Editing a minibinder against a sigma24 factor

Our target is the RNA polymerase sigma24 factor from Phytohabitans, or possibly one domain of it.

Target sequence: MDDFGAAYRAHYDGMIRLAYVITDSMAAAEDIVQEAFVELYRRWATVRDPENWLHTVVVNRSRSWWRRLVVARRHVARGSPAESAPSAEDGTAVRQALLALSSRQRAAVFLRFYLDLPELAIAEALGCRPGTVKSLLHRALATLREHLDEN

Starting binder, 64 residues: MSRRRRRRRRRRRRRRRAKRKARERMERIIAEAEESGNEEDREEVLIIYLVLKYFLFIFDLLLA

The two are predicted to dock like this:
Amino acid sequence: MDDFGAAYRAHYDGMIRLAYVITDSMAAAEDIVQEAFVELYRRWATVRDPENWLHTVVVNRSRSWWRRLVVARRHVARGSPAESAPSAEDGTAVRQALLALSSRQRAAVFLRFYLDLPELAIAEALGCRPGTVKSLLHRALATLREHLDEN
Amino acid sequence: MSRRRRRRRRRRRRRRRAKRKARERMERIIAEAEESGNEEDREEVLIIYLVLKYFLFIFDLLLA
């Protein structure tokens, strides 16, 4: 990567989408990705593979955000209704199926099928062994099948 | 041409490129499942297809 601006332009949209799939929140995704690029900028001289570095950081921050949301929802009664999803019926069913996955599984599915990363790169982004990626994806697809077949 | 308009054009090109790659992957996955003949493989590919279709749909909607 020749400079930071080029890395930002090349990867921003992909990182927003990764964060969104994990957090199910555009506002959270924008904050997470902005913070990730600020940190990348500060470390620019030492980061050798900015794309791979971004995958790891965005996954970690998105999963941390999701975990805090889940904990908060356990302790607080619902206050305001969440804004509803777009009206497409197929989109609603698939979104609900994806939300039945763990945050780690959602990250794996996006990295494998949307970003087309090899298992080794996914393992690095998730902080696990490549063999773990195979079983994680297998279980994620089984869960998705169960939820989509029930419709 | 203003700076903002040039940035929009570059962003649109990157989006089109990403969508084209996703469609090519989808087509490849479907073709492999059709050659397989295995019902479990075909069901799995249908699930992957629906998920990829959702990603393409929602990202166009959210970023449009």

Every structure here is a model, so read each effect on binding as computed rather than measured.

In round one, the binder takes V51A and Y54R, and predicted affinity decreases. Both sites are in its second helix. Tyr54 lies against the target's Val94, Arg95 and Leu98, while Val51 grazes the same largely hydrophobic patch. The variant has no reliable pose, so we can only infer that shrinking one side chain and bringing a positive charge toward the target's Arg95 suits this surface poorly. The starting design remains our template, the best so far.

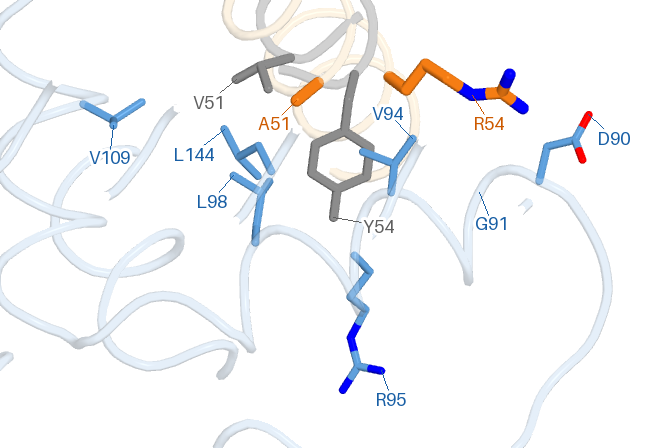
Y54R and V51A near the target's Val94, Arg95 and Leu98, with old side chains gray, new ones orange and target residues blue. These views use one predicted model apiece and draw its polar contacts as dashes; the text follows the consensus of the predictions, so the two can differ.

Round two brings R15N and E44N, and the pair is computed to be favorable. In the binder's first helix, Arg15 sits close to the target's Arg17, positive against positive. Asparagine removes that repulsion and makes a hydrogen bond instead. In the second helix, Asn44 keeps the glutamate's contact with the target's Leu141 and adds a hydrogen bond to Arg145. Elsewhere, binder Glu40 gains a hydrogen bond to target His138. We cannot divide the credit, and both edits enter the template.

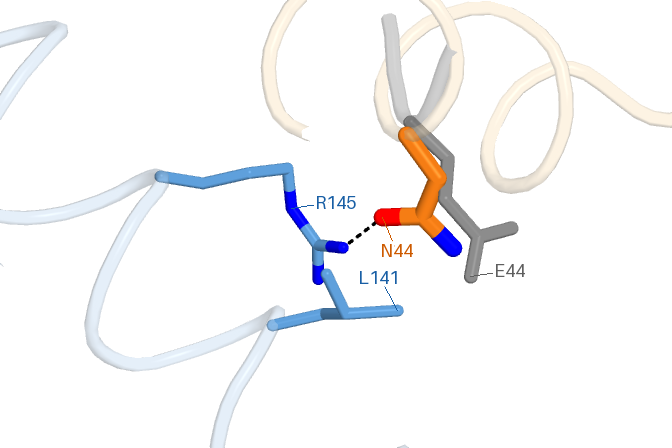
E44N beside the target's Leu141 and Arg145.

Next come R25W, E40K and E43S, which the calculation disfavors. Binder Trp25 still rests against the target's Phe113 and Asp116, but has only a hydrogen bond to Asp116 where arginine had a salt bridge. Binder Glu40 and Glu43 both pair with the target's Arg145. Lysine turns one attraction into a repulsion, and serine hardly reaches. The loss of charge pairing is a plausible cause, and we keep the template.

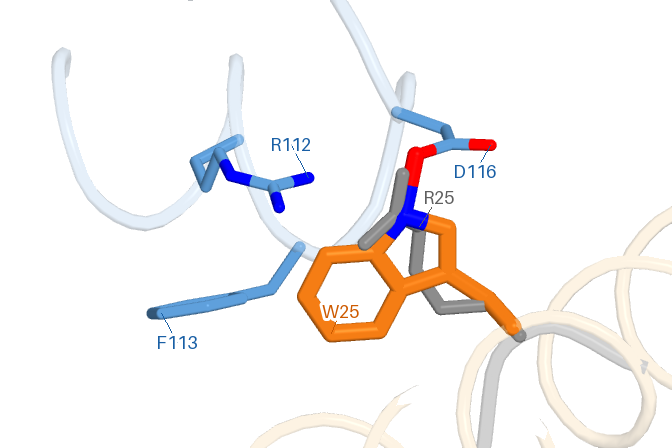
R25W among the target's Arg112, Phe113 and Asp116.

With R14Q and R28H in round four, predicted affinity is essentially unchanged. The binder's Arg14 gives up its salt bridge to the target's Asp13, and Arg28 gives up one to Asp116. Glutamine makes only a glancing contact, and histidine no lasting one. Even binder Arg25 loses its bridge to Asp116, though it now touches the target's Tyr114. These charge pairs seem dispensable here, perhaps because water competes for them. Neither edit is kept.

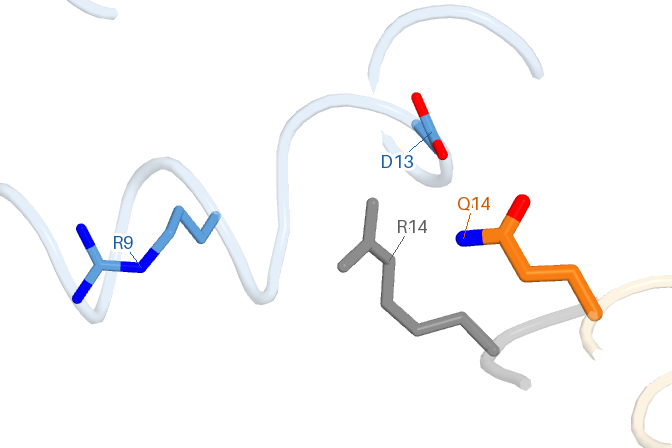
R14Q next to the target's Arg9 and Asp13.

Round five combines V51F, Y54F and L62I, and this variant is predicted to bind much more weakly. No dependable pose emerges. In the template, binder Val51 and Tyr54 face the patch around the target's Val94 and Leu98, and Leu62 meets the target's Tyr20 and Met26. A phenyl ring may be too large for position 51, but the lost hydroxyl at 54 or the altered branching at 62 could also contribute. The template stays.

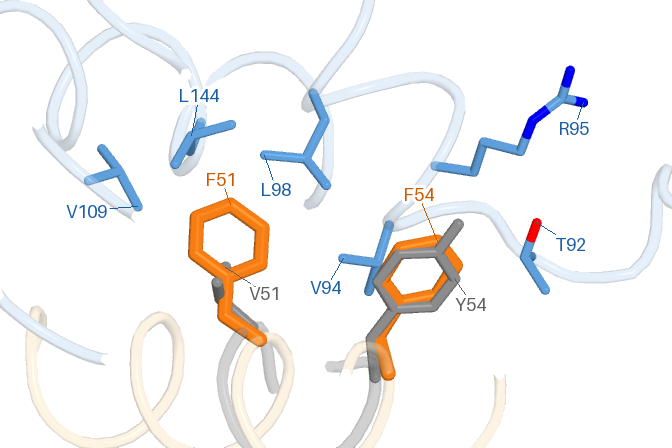
Y54F and V51F by the target's Val94, Arg95, Leu98 and Leu144.

For round six we have R11K and F59Q, and the calculation shows no clear preference. Binder position 11 has no stable contact with either side chain. Phe59, however, covers the target's Arg17, Val21, Phe110 and Tyr114, and glutamine keeps only Arg17, to which it hydrogen bonds. Why so little effect? Its neighbors may compensate: binder Leu56 settles against Tyr114 and Ile58 against Arg17, although other contacts are lost. We leave the template alone.

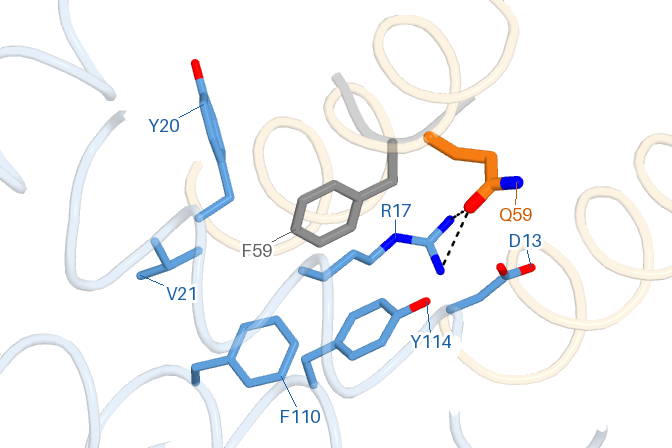
F59Q with the target's Arg17, Val21, Phe110 and Tyr114.

Round seven tries F59E and L63N, and the design is predicted to bind about as well as the template. Binder Glu59 touches only the target's Arg17, and Asn63 loses the leucine's contacts with Asp13 and Arg17. Once more, binder Leu56 picks up the target's Tyr114. Two polar replacements have now been tolerated at position 59, which suggests its ring is less essential than its contacts imply. These edits are set aside.

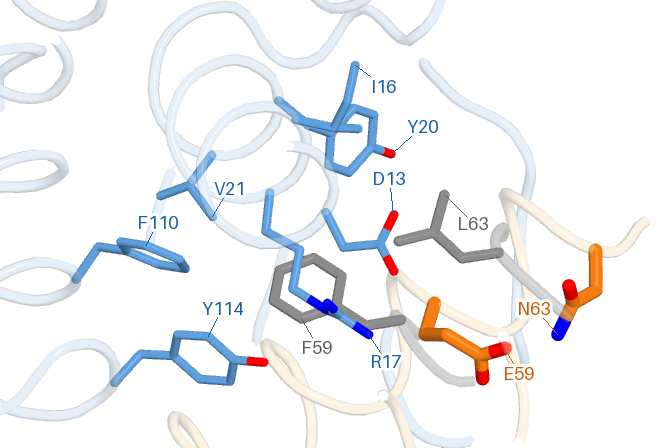
F59E and L63N near the target's Asp13, Arg17 and Tyr114.

In round eight the edits are R25M, L50Y and F55Q, and predicted affinity decreases sharply. The model finds no convincing pose. Consider what binder Phe55 does in the template: it nestles among the target's Val21, Leu98, Val109, Phe110 and Tyr114. A polar amide would probably find few partners in so greasy a pocket. But Met25 also cannot form a salt bridge to the target's Asp116, and Tyr50 adds bulk where leucine skims the target's Val94 and Leu148, so the cause stays open. None is retained.

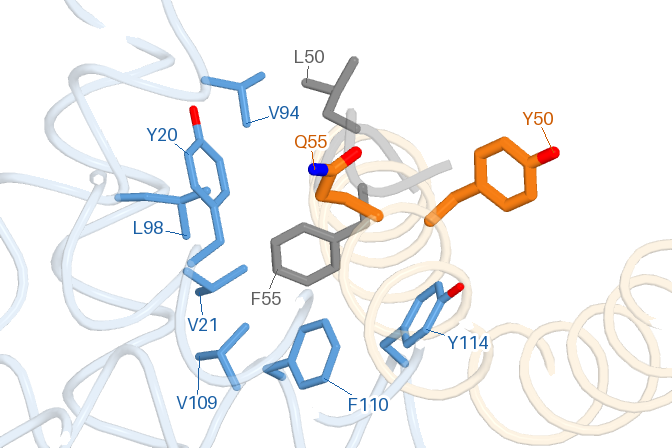
F55Q and L50Y laid onto the earlier design's pose, near the target's Val21, Val94, Phe110 and Tyr114.

Round nine, I47V with Y54T, is computed to be unfavorable. Both edits shorten side chains on the binder's second helix. Val47 still meets the target's Leu144 and Arg145 but no longer reaches Leu148. Thr54 holds on to the target's Val94 and loses Arg95 and Leu98. The likely lesson is that this surface needs side chains long enough to cover it. The template keeps its isoleucine and tyrosine.

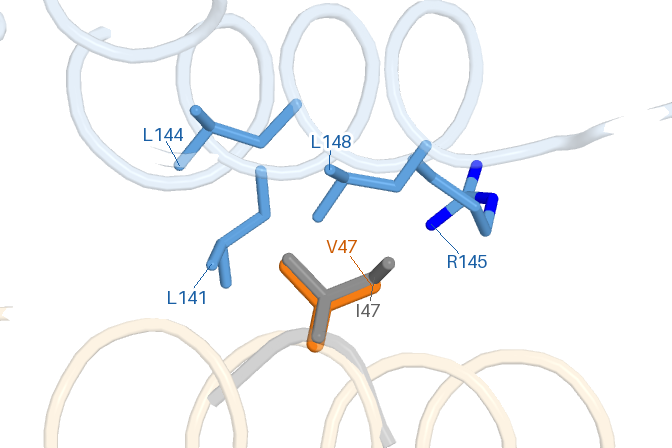
I47V against the target's Leu141, Leu144, Arg145 and Leu148.

Then we come to R25K and N44E, and the binder is predicted to bind worse. Its Lys25 hydrogen bonds to the backbone of the target's Phe113 but, despite its charge, forms no salt bridge with Asp116. Returning position 44 to glutamate removes the hydrogen bond to the target's Arg145 and loosens contact with Leu141. Binder Glu40 also lets go of His138 and Arg145. Together with round two, this hints that Asn44 helps organize this corner, though neither round tests it alone. We discard both edits.

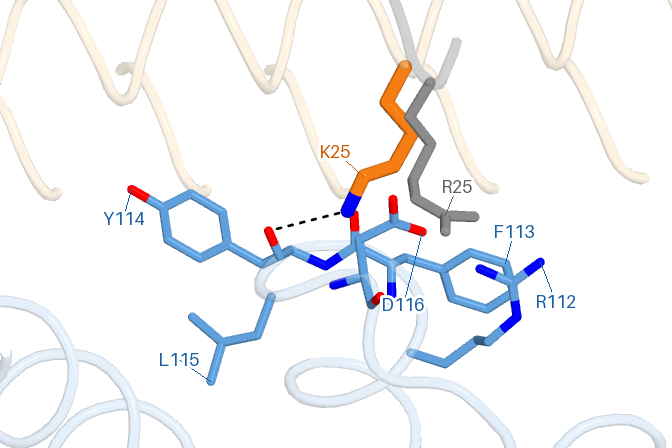
R25K beside the target's Phe113, Tyr114 and Asp116.

Round eleven pairs R10E with L62I, leaving predicted affinity about level. Binder position 10 has no persistent target contact with either charge. Ile62 sits on the target's Tyr20 and Met26 just as leucine does, and binder Leu63 gains the target's Ile16. Since L62I is tolerated here, suspicion for round five shifts toward positions 51 and 54. The template is unchanged.

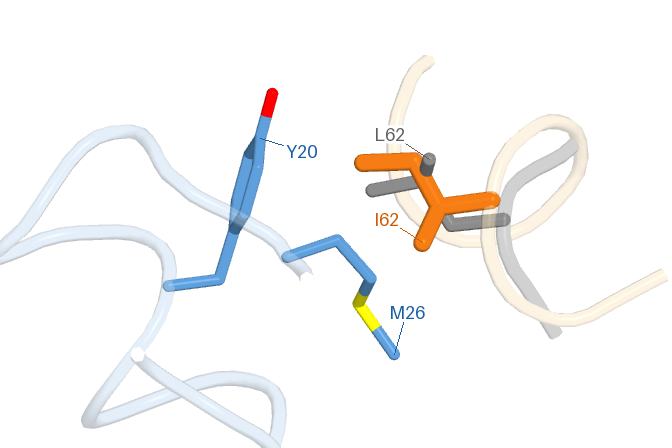
L62I against the target's Tyr20 and Met26.

In round twelve, R14H, R25S and I48Y together are disfavored by the calculation. Binder His14 trades a salt bridge with the target's Asp13 for a hydrogen bond to Arg17. Ser25 hydrogen bonds to the target's Asp116 but leaves Phe113. Tyr48 keeps contact with Phe113 and bonds to its backbone, yet binder Ile29 and Leu52 both lose that ring. New hydrogen bonds apparently do not repay the disturbed packing. Notice that every replacement of Arg25 so far has come in a predicted loss, always alongside other edits. We stay with the template.

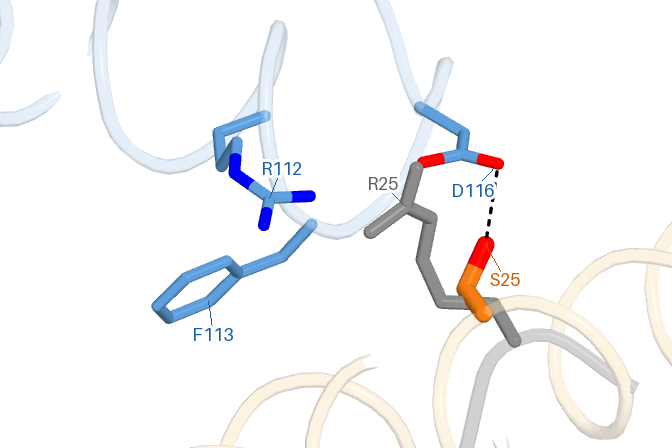
R25S near the target's Arg112, Phe113 and Asp116.

Round thirteen introduces A22V and E43A, and predicted affinity increases. In the binder's first helix, Ala22 has no regular target contact, whereas the larger valine reaches the ring of the target's Tyr114. Ala43 surrenders a salt bridge with the target's Arg145, and binder Arg14 and Arg28 lose theirs too, with Arg14 moving onto the target's Arg9. The added hydrophobic contact may outweigh those losses, and alanine's liking for helices could help. Both edits join the template.

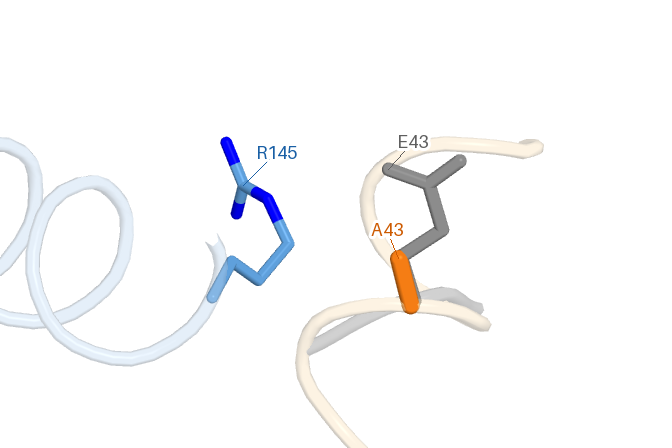
E43A beside the target's Arg145.

Round fourteen makes L56I and I58L, and the result is predicted to bind far worse. Binder Leu56 only brushes the target's Tyr114, and isoleucine loses that touch. Leu58 lies on the target's Tyr20 as isoleucine does. Farther away, binder Arg14 shifts from the target's Arg9 back to Asp13, and Leu63 slips off Ile16. These modest changes do not explain so large a drop. We keep the template.

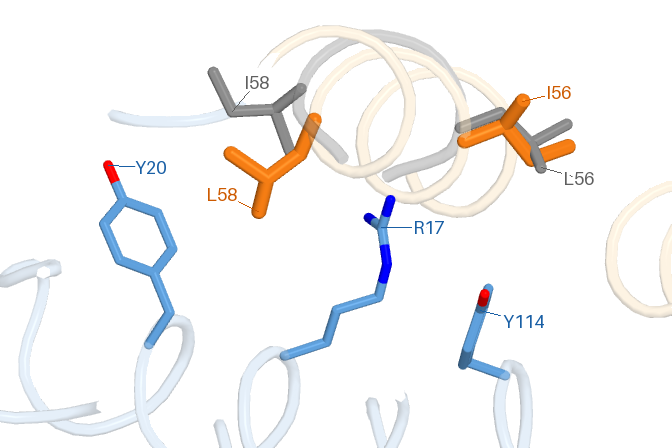
I58L and L56I with the target's Arg17, Tyr20 and Tyr114.

With R7E and R23L in round fifteen, the design is predicted to bind more tightly. Binder Glu7 just reaches the target's Arg9, where arginine had no steady contact, and position 23 stays clear of the target before and after. The contacts explain little. Possibly, removing positive charge from this arginine-rich helix eases repulsion, both within it and with the target's arginines. The two edits are carried forward.

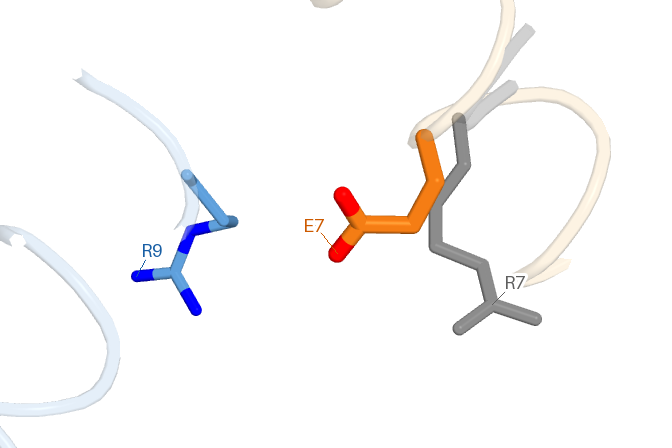
R7E near the target's Arg9.

Round sixteen trims two side chains with E7D and I48V, and the calculation is indifferent. Binder Asp7 loses the faint contact with the target's Arg9. Val48 keeps the target's Phe113 but falls short of Leu141. Neither lost contact appears to carry much weight, and the template stands.

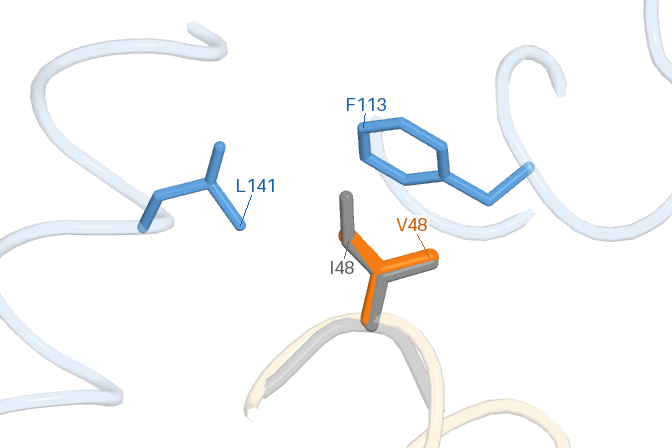
I48V with the target's Phe113 and Leu141.

Round seventeen brings D41E, L50R and F55M, and the calculation favors them as a set. Binder position 41 makes no lasting target contact either way. Where Leu50 only skims the surface, arginine lies along the target's Leu148 and forms a salt bridge with Asp90, using both its hydrocarbon stem and its charged tip. Binder Met55 loses the target's Leu98 but keeps Val21, Phe110 and Tyr114, so a flexible hydrophobic chain can evidently occupy this pocket. The new bridge is an appealing explanation, but it is not tested alone. All three edits are kept.

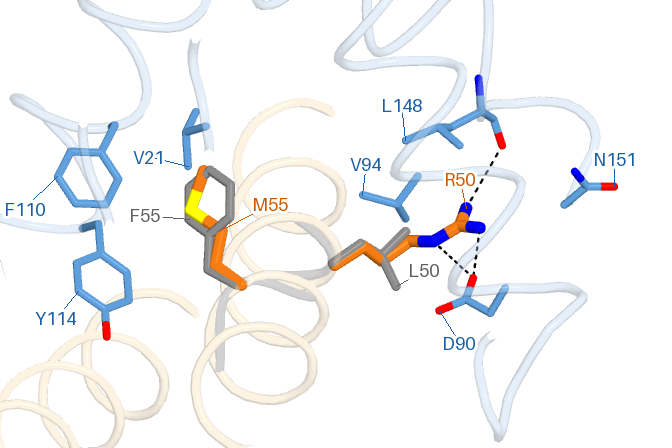
F55M and L50R among the target's Val21, Asp90, Phe110, Tyr114 and Leu148.

That gives us the best design overall, carrying R7E, R15N, A22V, R23L, D41E, E43A, E44N, L50R and F55M. It is predicted to bind far better than the start, with a confidently modeled interface.

Final sequence: MSRRRRERRRRRRRNRRAKRKVLERMERIIAEAEESGNEEERANVLIIYRVLKYMLFIFDLLLA

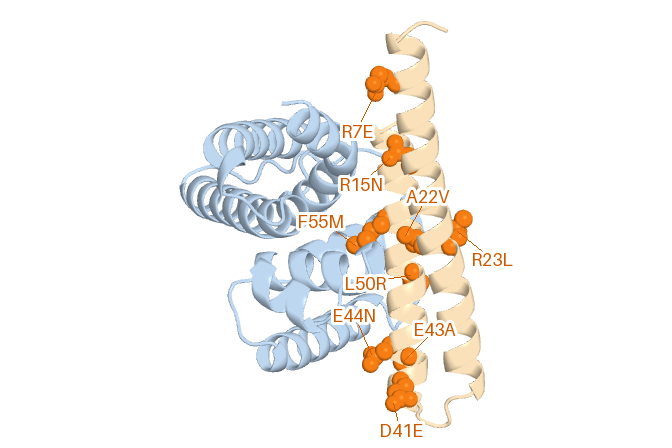
The final complex, with the target pale blue, the binder pale orange and side chains that differ from the start as orange spheres.

So what does this target want? The predictions favor a hydrophobic face on the binder's second helix: Ile47 against the target's Leu144 and Leu148, Ile48 and Leu52 on Phe113, Tyr54 across Val94, Arg95 and Leu98, and methionine or phenylalanine at 55 among Val21, Phe110 and Tyr114. Val22 adds to this from the first helix. Around that core, they favor matched polar partners: binder Asn15 for the target's Arg17, Arg25 for Asp116 and the nearby backbone, Glu40 and Asn44 for Arg145, and Arg50 for Asp90. Binder positions 10, 11, 14, 28, 59 and 63 look more forgiving.

Because the edits come in groups, the cautions are inferences. The predictions argue against shortening positions 47 and 54, resizing Val51, making 55 polar, replacing Arg25, or pointing positive charge at the target's arginines. They also favor leaving Leu56 and Ile58 as they are, since even swapping those two isomers brings a large computed loss.